User: This binder covers a mostly helical face of a zinc finger DksA/TraR C4-type domain-containing protein from Spirochaetota. The surface is studded with acidic and basic side chains, with an oily patch beside them. The binder is a small helical protein of 91 residues.
Target sequence: MTQEEILDFKELLIKERNEILKELVEDESILNNSMDYVGDSAEYAFDNLDKELVSKISFQQKETLKKIEKALKKLEEETYGKCEKCESEISVERLNILPYTTICKACIDK
Starting binder sequence: GPPPLSPKQEKFVEDMLDALEDYAKEQAREQGGDESLLDDAALARIRQELRPLAERMARQPKPSRPEEALMIRLLKEEAEAVLQRILREKQ

Structure prediction before any mutation:
């Protein structure tokens, strides 16, 4: 990978991390506010349904954050774009589509 | 018609389509869709529908960084659209 491509991936990952962190803070605030609501039973029932959905979204966001942090660490260690299983280079085309991937196509199909 | 792709352009297209196929599988899992509906025929359809766009990208000489990012975004959006059509058809 070129130095320009490395910087582009770093900027992408930092931007996505920040967007997810912002959304996670907002989603967690919704969960906490729903726990503290004093309202009629119909609104409480809708809050509980939204709370379950938000909890699933928050879990997925946290999992994505783990992948992003791993990719950023690999950029710092200069190992980003190397397959964890076979150490082959992962193509830039694949990284453009799947920036969190740590495994090349050949290893993922096994 | 357009000239045949060079070996380098063919590799670019195949790498892009491989990644887009895996991207579609990941999107199906994350959206709670039934990934088992993405059988070999569905995956082949995804590759077939996306190939013309990937080939157009392969033919673009030296796109600027913003142009490349836009083309990648459009490819991913189209992959999601194809995925959603396939999932709806198989429900």
């Amino acid at each position: 990978m070129t130095q320009e491509e490395i910087l582009d991936f770093k900027e992408l990952l930092i931007k996505e991390r920040n967007e997810i962190l912002k959304e996670l803070v907002e989603d967690e605030s919704i969960l906490n506010n729903s726990m503290d609501y004093v309202g009629d039973s119909a609104e409480y029932a809708f809050d509980n349904l939204d709370k379950e959905l938000v909890s699933k979204i928050s879990f997925q966001q946290k999992e994505t954050l783990k992948k992003i942090e791993k990719a950023l660490k690999k950029l710092e260690e200069e190992t980003y774009g190397k397959c964890e299983k076979c150490e082959s280079e992962i193509s830039v085309e694949r990284l453009n589509i799947l920036p969190y991937t740590t495994i090349c196509k050949a290893c993922i199909d096994k | 018609g357009p000239p045949p792709l060079s070996p380098k352009q063919e590799k670019f297209v195949e790498d892009m389509l491989d990644a887009l196929e895996d991207y579609a599988k990941e999107q199906a899992r994350e959206q709670g869709g039934d990934e088992s509906l993405l059988d070999d025929a569905a995956l082949a359809r995804i590759r077939q529908e996306l190939r013309p766009l990937a080939e157009r990208m392969a033919r673009q000489p030296k796109p600027s960084r913003p142009e490349e990012a836009l083309m990648i975004r459009l490819l991913k959006e189209e992959a999601e659209a194809v995925l959603q059509r396939i999932l709806r058809e198989k429900q």
What holds the two together at the outset?

Expert: Structures and binding outcomes alike are computational estimates here; nothing has been measured. In the starting model, target Ile97 is the hub, touched by the binder's Met16, Ala19, Leu20 and Tyr23 from helix 1 and by Ile72 and Lys76 from helix 3. Charge pairs surround it: binder Asp22 with target Arg94 and Lys105, Glu26 with Lys67, and Arg65 with Glu4 and Asp8. This design is the first reference, and a variant replaces it only if predicted to bind better.

User: Would D18T/D22E/Y23D hurt how this binder sticks to the target?

Expert: Yes, it's predicted to hurt badly, so the reference stays. In helix 1, Asp18 rests against target Lys105, Asp22 bridges to Arg94 and Lys105, and Tyr23 covers Ile97 and Leu98. The variant has no reliable predicted placement, so its new contacts can't be read. D18T does remove a negative charge beside a lysine, which may contribute, but the three mutations can't be separated.

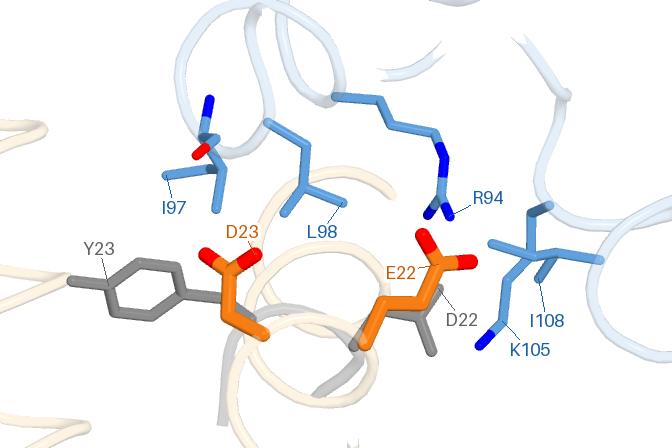
Close-up of D22E and Y23D, old side chains gray, new ones orange and target residues Arg94, Ile97, Leu98, Lys105 and Ile108 blue, with the variant laid onto the earlier design's pose. Only one of the repeated predictions is pictured each time, with dashes for its possible hydrogen bonds; some don't hold up in repeat predictions, and the text doesn't count them.

User: What's the binding verdict on L20I/R65A/K76M?

Expert: Unfavorable: much weaker binding is predicted, and the reference is unchanged. Leu20 sits on target Ile97. Over on helix 3, Arg65 forms salt bridges with Glu4 and Asp8, while Lys76 lies along Ile97 and hydrogen-bonds to its backbone. Again the variant can't be placed with confidence. Alanine has no charge to offer the two target acids, a likely part of the loss, though the mutations came together.

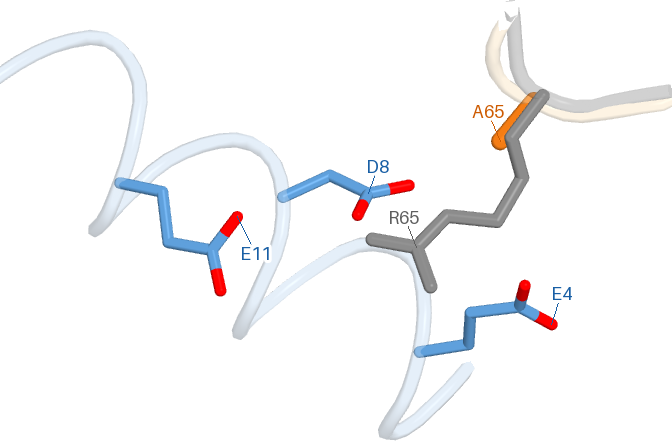
Close-up of R65A near target Glu4, Asp8 and Glu11, with the variant laid onto the earlier design's pose.

User: Does the F12E/D18A/A19R variant gain or lose affinity for the target compared with the reference?

Expert: It loses affinity, by a wide margin in the predictions, and is dropped. Phe12 lies against target Glu93, Asp18 against Lys105, and Ala19 against Arg94 and Ile97. No trustworthy interface is predicted for the variant. A19R puts a much larger, positive side chain where a small one sat beside Arg94, so crowding and repulsion are plausible, but unproven with three changes at once.

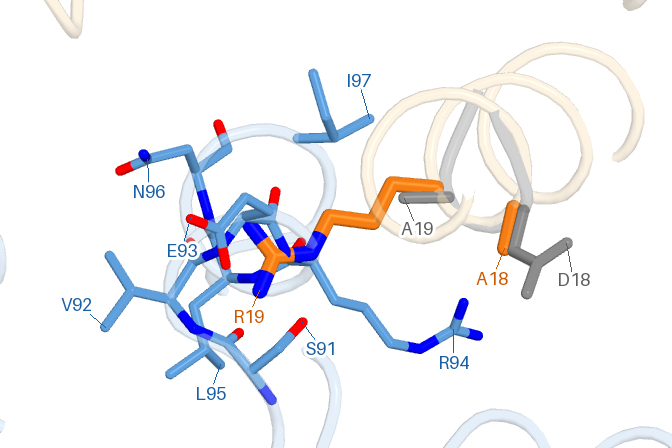
Close-up of D18A and A19R near target Ser91 through Ile97, with the variant laid onto the earlier design's pose.

User: Assume F12N/A19W/L20F were introduced. Is binding to the target predicted to drop?

Expert: Yes, it's predicted to drop steeply, and the reference holds. Phe12 touches target Glu93, Ala19 touches Arg94 and Ile97, and Leu20 touches Ile97. The model finds no dependable position for the variant. Tryptophan is far bulkier than alanine, so residue 19 may simply lack room for it; the shares of F12N and L20F stay unknown.

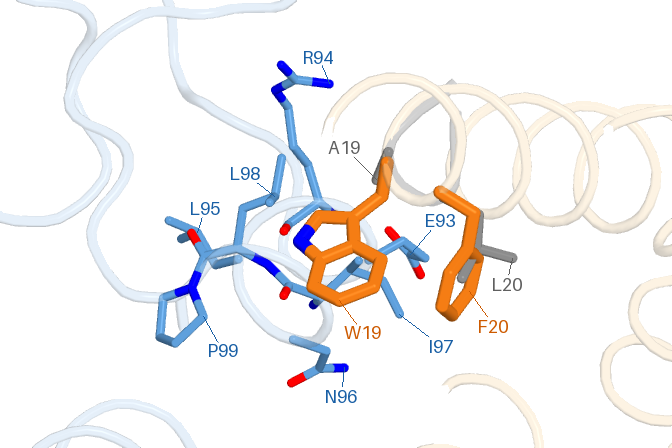
Close-up of A19W and L20F near target Glu93 through Pro99, with the variant laid onto the earlier design's pose.

User: Pick the right word for the Y23R/E49K/I72Y variant's binding: stronger or weaker?

Expert: Stronger, by prediction, so all three mutations carry forward into a new reference. Arg23 keeps the old contacts with target Ile97 and Leu98, and adds a salt bridge with Glu16 and a hydrogen bond to the backbone of Ile97. Tyr72 still covers Asn96 and Ile97, as isoleucine did. Residue 49 in helix 2 has no steady target contact either way. The positive charge facing Glu16 is a reasonable explanation, though no single mutation is isolated.

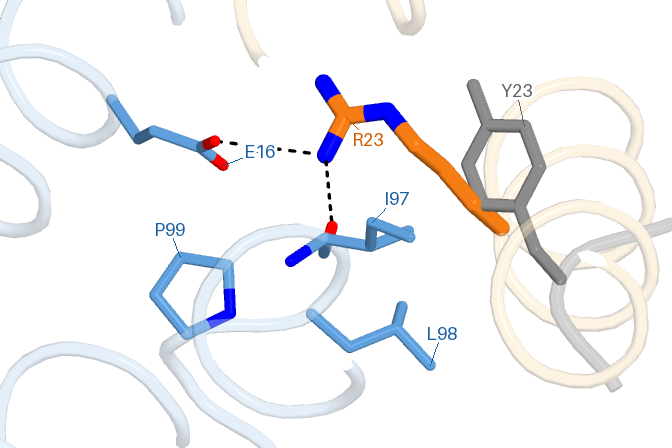
Close-up of Y23R near target Glu16, Ile97, Leu98 and Pro99.

User: Should I expect L20V/D22E/R29H to boost binding?

Expert: No, expect no change: it's predicted to be about level, and the reference stays. Val20 touches target Ile97 only lightly. Glu22 keeps the salt bridge with Arg94, loses the one with Lys105 and reaches Leu98. His29 gains a hydrogen bond to Glu63, and nearby Asp18 now pairs with Lys105. The gains and losses seem to offset each other, perhaps because Glu22 keeps the negative charge.

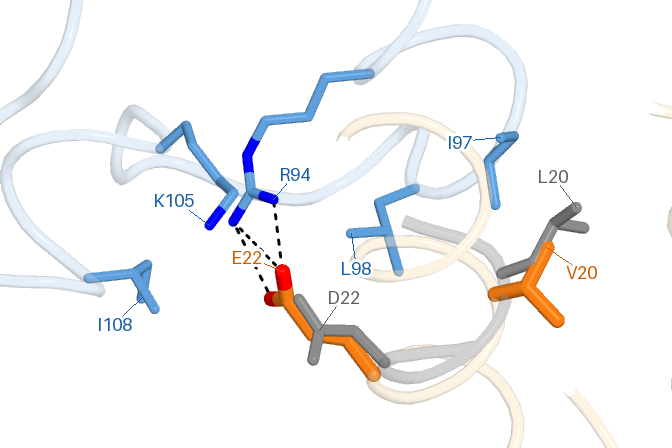
Close-up of L20V and D22E near target Arg94, Ile97, Leu98, Lys105 and Ile108.

User: Would A19D/E30Q/Y72F hurt how this binder sticks to the target?

Expert: Yes, it's predicted to hurt a great deal, and none of it is kept. In the reference, Ala19 lies on target Arg94 and Ile97, Glu30 hydrogen-bonds to Thr64, and Tyr72 covers Asn96 and Ile97. The variant's interface can't be predicted with confidence. A19D sets a charged, larger side chain against oily Ile97, a possible cause, but E30Q and Y72F can't be cleared.

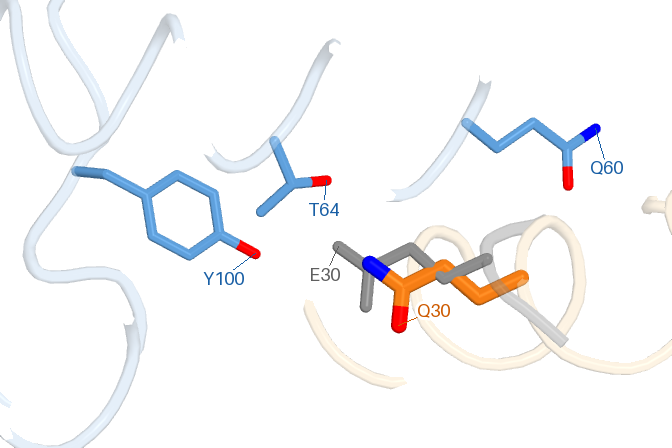
Close-up of E30Q near target Gln60, Thr64 and Tyr100, with the variant laid onto the earlier design's pose.

User: What's the binding verdict on F12Y/D15E/E30N?

Expert: Favorable: stronger binding is predicted, and all three mutations join the reference. Tyr12 still lies against target Glu93. Glu15 gains a hydrogen bond to Ser91, despite remaining near Glu93, an acid like itself. Asn30 keeps the hydrogen bond to Thr64 and now touches Gln61. Unchanged Glu26 adds a hydrogen bond to Thr64 and contact with Tyr100. The extra polar contacts may explain the gain, but the credit can't be divided.

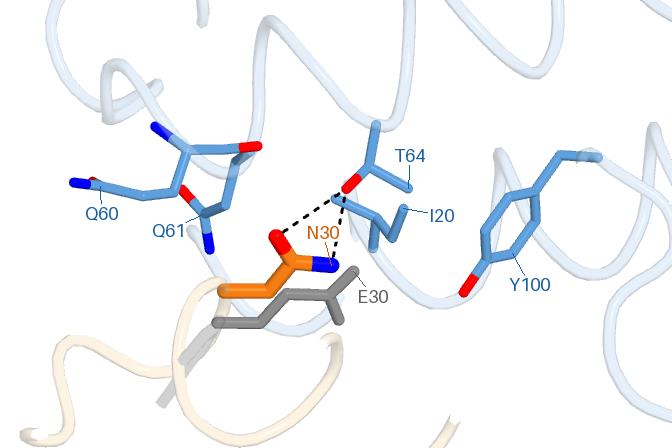
Close-up of E30N near target Ile20, Gln60, Gln61, Thr64 and Tyr100.

User: Does L20M/R23M/E26I gain or lose affinity compared with the reference?

Expert: It loses affinity, with a large predicted drop, so the reference stands. The binder shifts on the target. Met23 keeps only Leu98, giving up the salt bridge with Glu16 and the contacts with Ile97. Ile26 touches Ile108 instead of pairing with Lys67. Met20 has only light contact with Ile97 and Leu98. Two uncharged side chains replacing two charged ones probably cost the binder its charge pairs, though L20M may matter too.

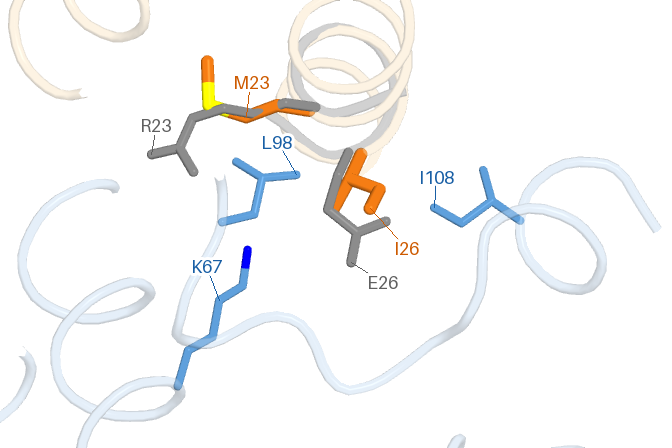
Close-up of R23M and E26I near target Lys67, Leu98 and Ile108, with the old binder laid onto the new pose.

User: Assume E15I/M16R/R65N were introduced. Is binding predicted to drop?

Expert: Yes, it's predicted to drop sharply, and the reference is kept. There, Glu15 hydrogen-bonds to target Ser91, Met16 lies on Glu93 and Ile97, and Arg65 contacts Glu4 and forms salt bridges with Glu5 and Asp8. The variant has no dependable predicted pose. Asparagine is polar but uncharged, so it can't replace those salt bridges; how much the other two mutations add is unclear.

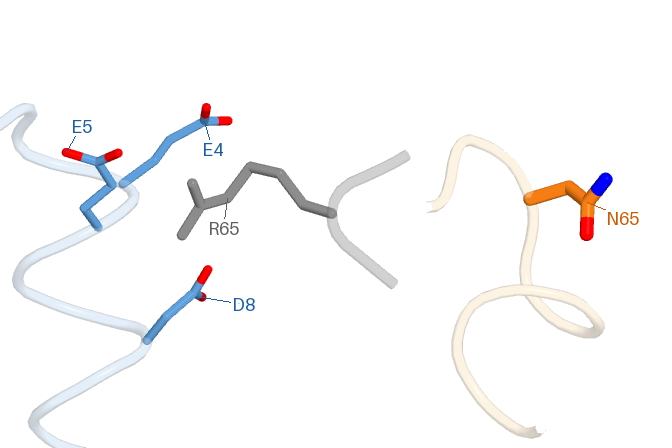
Close-up of R65N near target Glu4, Glu5 and Asp8, with the variant laid onto the earlier design's pose.

User: Pick the right word for R23W/R65V/Y72H: stronger or weaker?

Expert: Weaker, and by a lot in the predictions; nothing carries forward. Arg23 pairs with target Glu16 and covers Ile97 and Leu98, Arg65 pairs with Glu5 and Asp8, and Tyr72 touches Glu93, Asn96 and Ile97. The new interface can't be modelled reliably. Two arginines facing target acids become uncharged at once, the likeliest reason, with Y72H an open question.

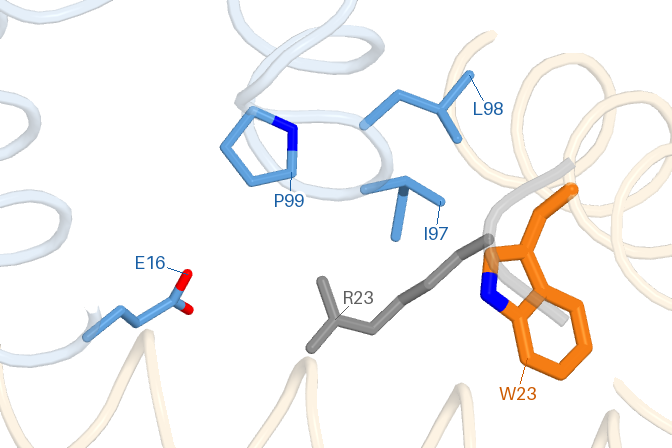
Close-up of R23W near target Glu16, Ile97, Leu98 and Pro99.

User: Should I expect E15M/Q31R/E80K to boost binding?

Expert: No, expect a marked decline; the reference remains. Met15 has no steady target contact, whereas Glu15 hydrogen-bonds to Ser91. The binder also shifts, and Glu26 loses its salt bridge with Lys67. Residues 31 and 80 have no steady target contact before or after. These losses fit a decline, but they don't show which mutation sets it off.

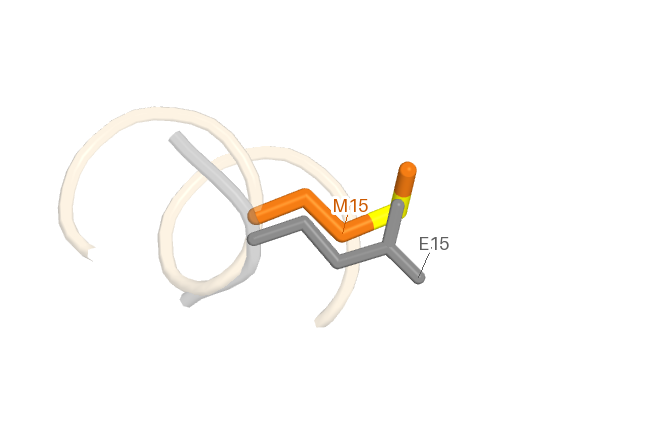
Close-up of E15M with the old binder laid onto the new pose; no target residue is close enough to be drawn.

User: Would E15D/L20I/Q31R hurt the binder's hold on the target?

Expert: No, likely no real effect: it's predicted to be about equal, so the reference isn't replaced. Asp15 loses the hydrogen bond to target Ser91 but remains near Glu93. Ile20 still covers Ile97, where Leu75 adds a contact, and Arg31 remains clear of the target. Residues 15 and 20 keep their acidic and oily characters, which may be why little changes.

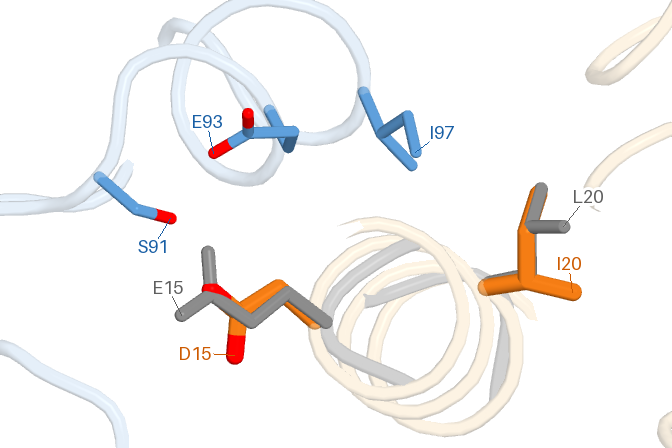
Close-up of E15D and L20I near target Ser91, Glu93 and Ile97.

User: What's the binding verdict on D22E/R29T/R73W?

Expert: Unfavorable: much weaker binding is predicted, and the reference stays. Yet Glu22 keeps both salt bridges, with target Arg94 and Lys105, and adds Leu98. Thr29 still touches Gln60 and no longer crowds Lys67 with a like charge. Trp73 only grazes Lys15, which Arg73 had faced as a like charge. The contacts don't explain so large a loss.

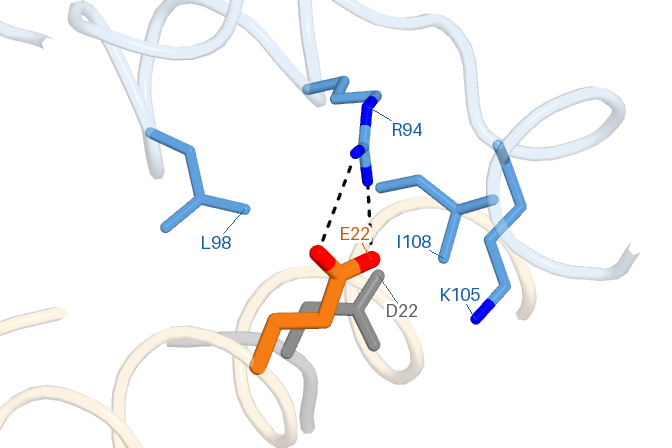
Close-up of D22E near target Arg94, Leu98, Lys105 and Ile108.

User: Does A19E/D22E/R65H gain or lose affinity against the reference?

Expert: It loses affinity, heavily by prediction, and is set aside. The reference has Ala19 on target Arg94 and Ile97, Asp22 paired with Arg94 and Lys105, and Arg65 paired with Glu5 and Asp8. The variant can't be placed with confidence. Glutamate is much larger than alanine and may not fit at 19, while R65H probably weakens the pairing with the acids. The two can't be told apart.

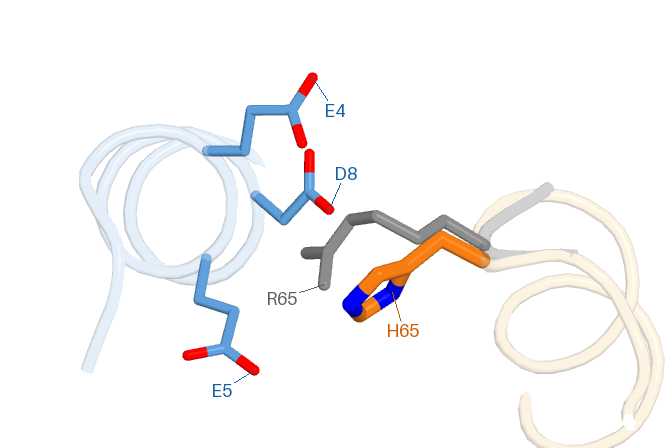
Close-up of R65H near target Glu4, Glu5 and Asp8, with the variant laid onto the earlier design's pose.

User: Assume R23K/N30A/R65Y were introduced. Is binding predicted to drop?

Expert: Yes, it's predicted to drop far below the reference. Lys23 still covers target Ile97 and Leu98 but loses the salt bridge with Glu16 and the hydrogen bond to Ile97's backbone. Ala30 loses the hydrogen bond to Thr64, and Tyr65 touches only Asp8, with no salt bridge. Nearby, Glu26 lets go of Thr64 and Tyr100. The lost polar and charged contacts probably add up, with no single culprit shown.

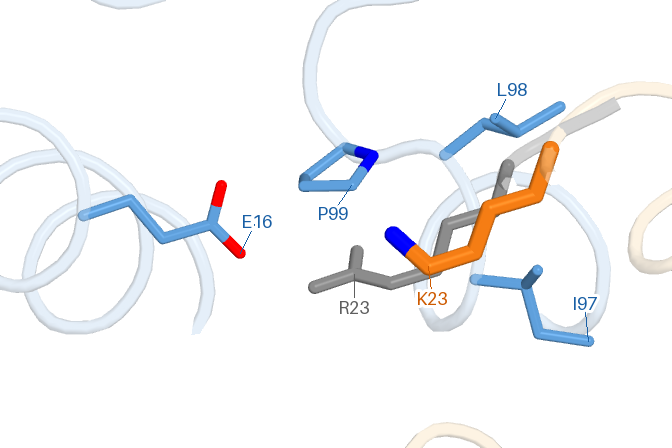
Close-up of R23K near target Glu16, Ile97, Leu98 and Pro99.

User: Which design finishes on top?

Expert: The reference set by F12Y/D15E/E30N, which also carries Y23R/E49K/I72Y. It is predicted to bind far better than the starting design, with a confidently modelled interface.
Final binder sequence: GPPPLSPKQEKYVEEMLDALEDRAKEQARNQGGDESLLDDAALARIRQKLRPLAERMARQPKPSRPEEALMYRLLKEEAEAVLQRILREKQ

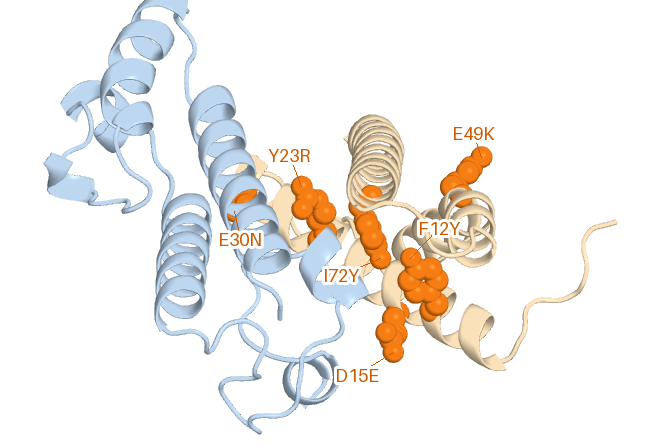
The whole final complex, target pale blue and binder pale orange, with the side chains that differ from the start as orange spheres.

User: So what does this target want from a binder?

Expert: The predictions favor an oily center ringed by matched charges. Around target Ile97, residue 20 tolerates leucine, isoleucine or valine, and residue 19 should stay a small alanine: every larger replacement falls in a failed set. Tyrosine at 72 and an aromatic at 12 belong to the best design.

For charge, keep arginine at 65, facing Glu4, Glu5 and Asp8; all five replacements appear in large losses, though never alone. Arginine at 23 suits Glu16 while still covering Ile97 and Leu98. Acids suit 22, near Arg94 and Lys105, and 26, near Lys67. At 15, aspartate does about as well as glutamate, while isoleucine and methionine appear only in failures. Asparagine at 30 is favored, but the case is thin, since its rivals were never tested alone.

Avoid bulk at 19, and avoid uncharged side chains where the target presents acids. Treat these as leanings, because mutations always came in threes. Contacts that look intact are no guarantee either, as D22E/R29T/R73W shows.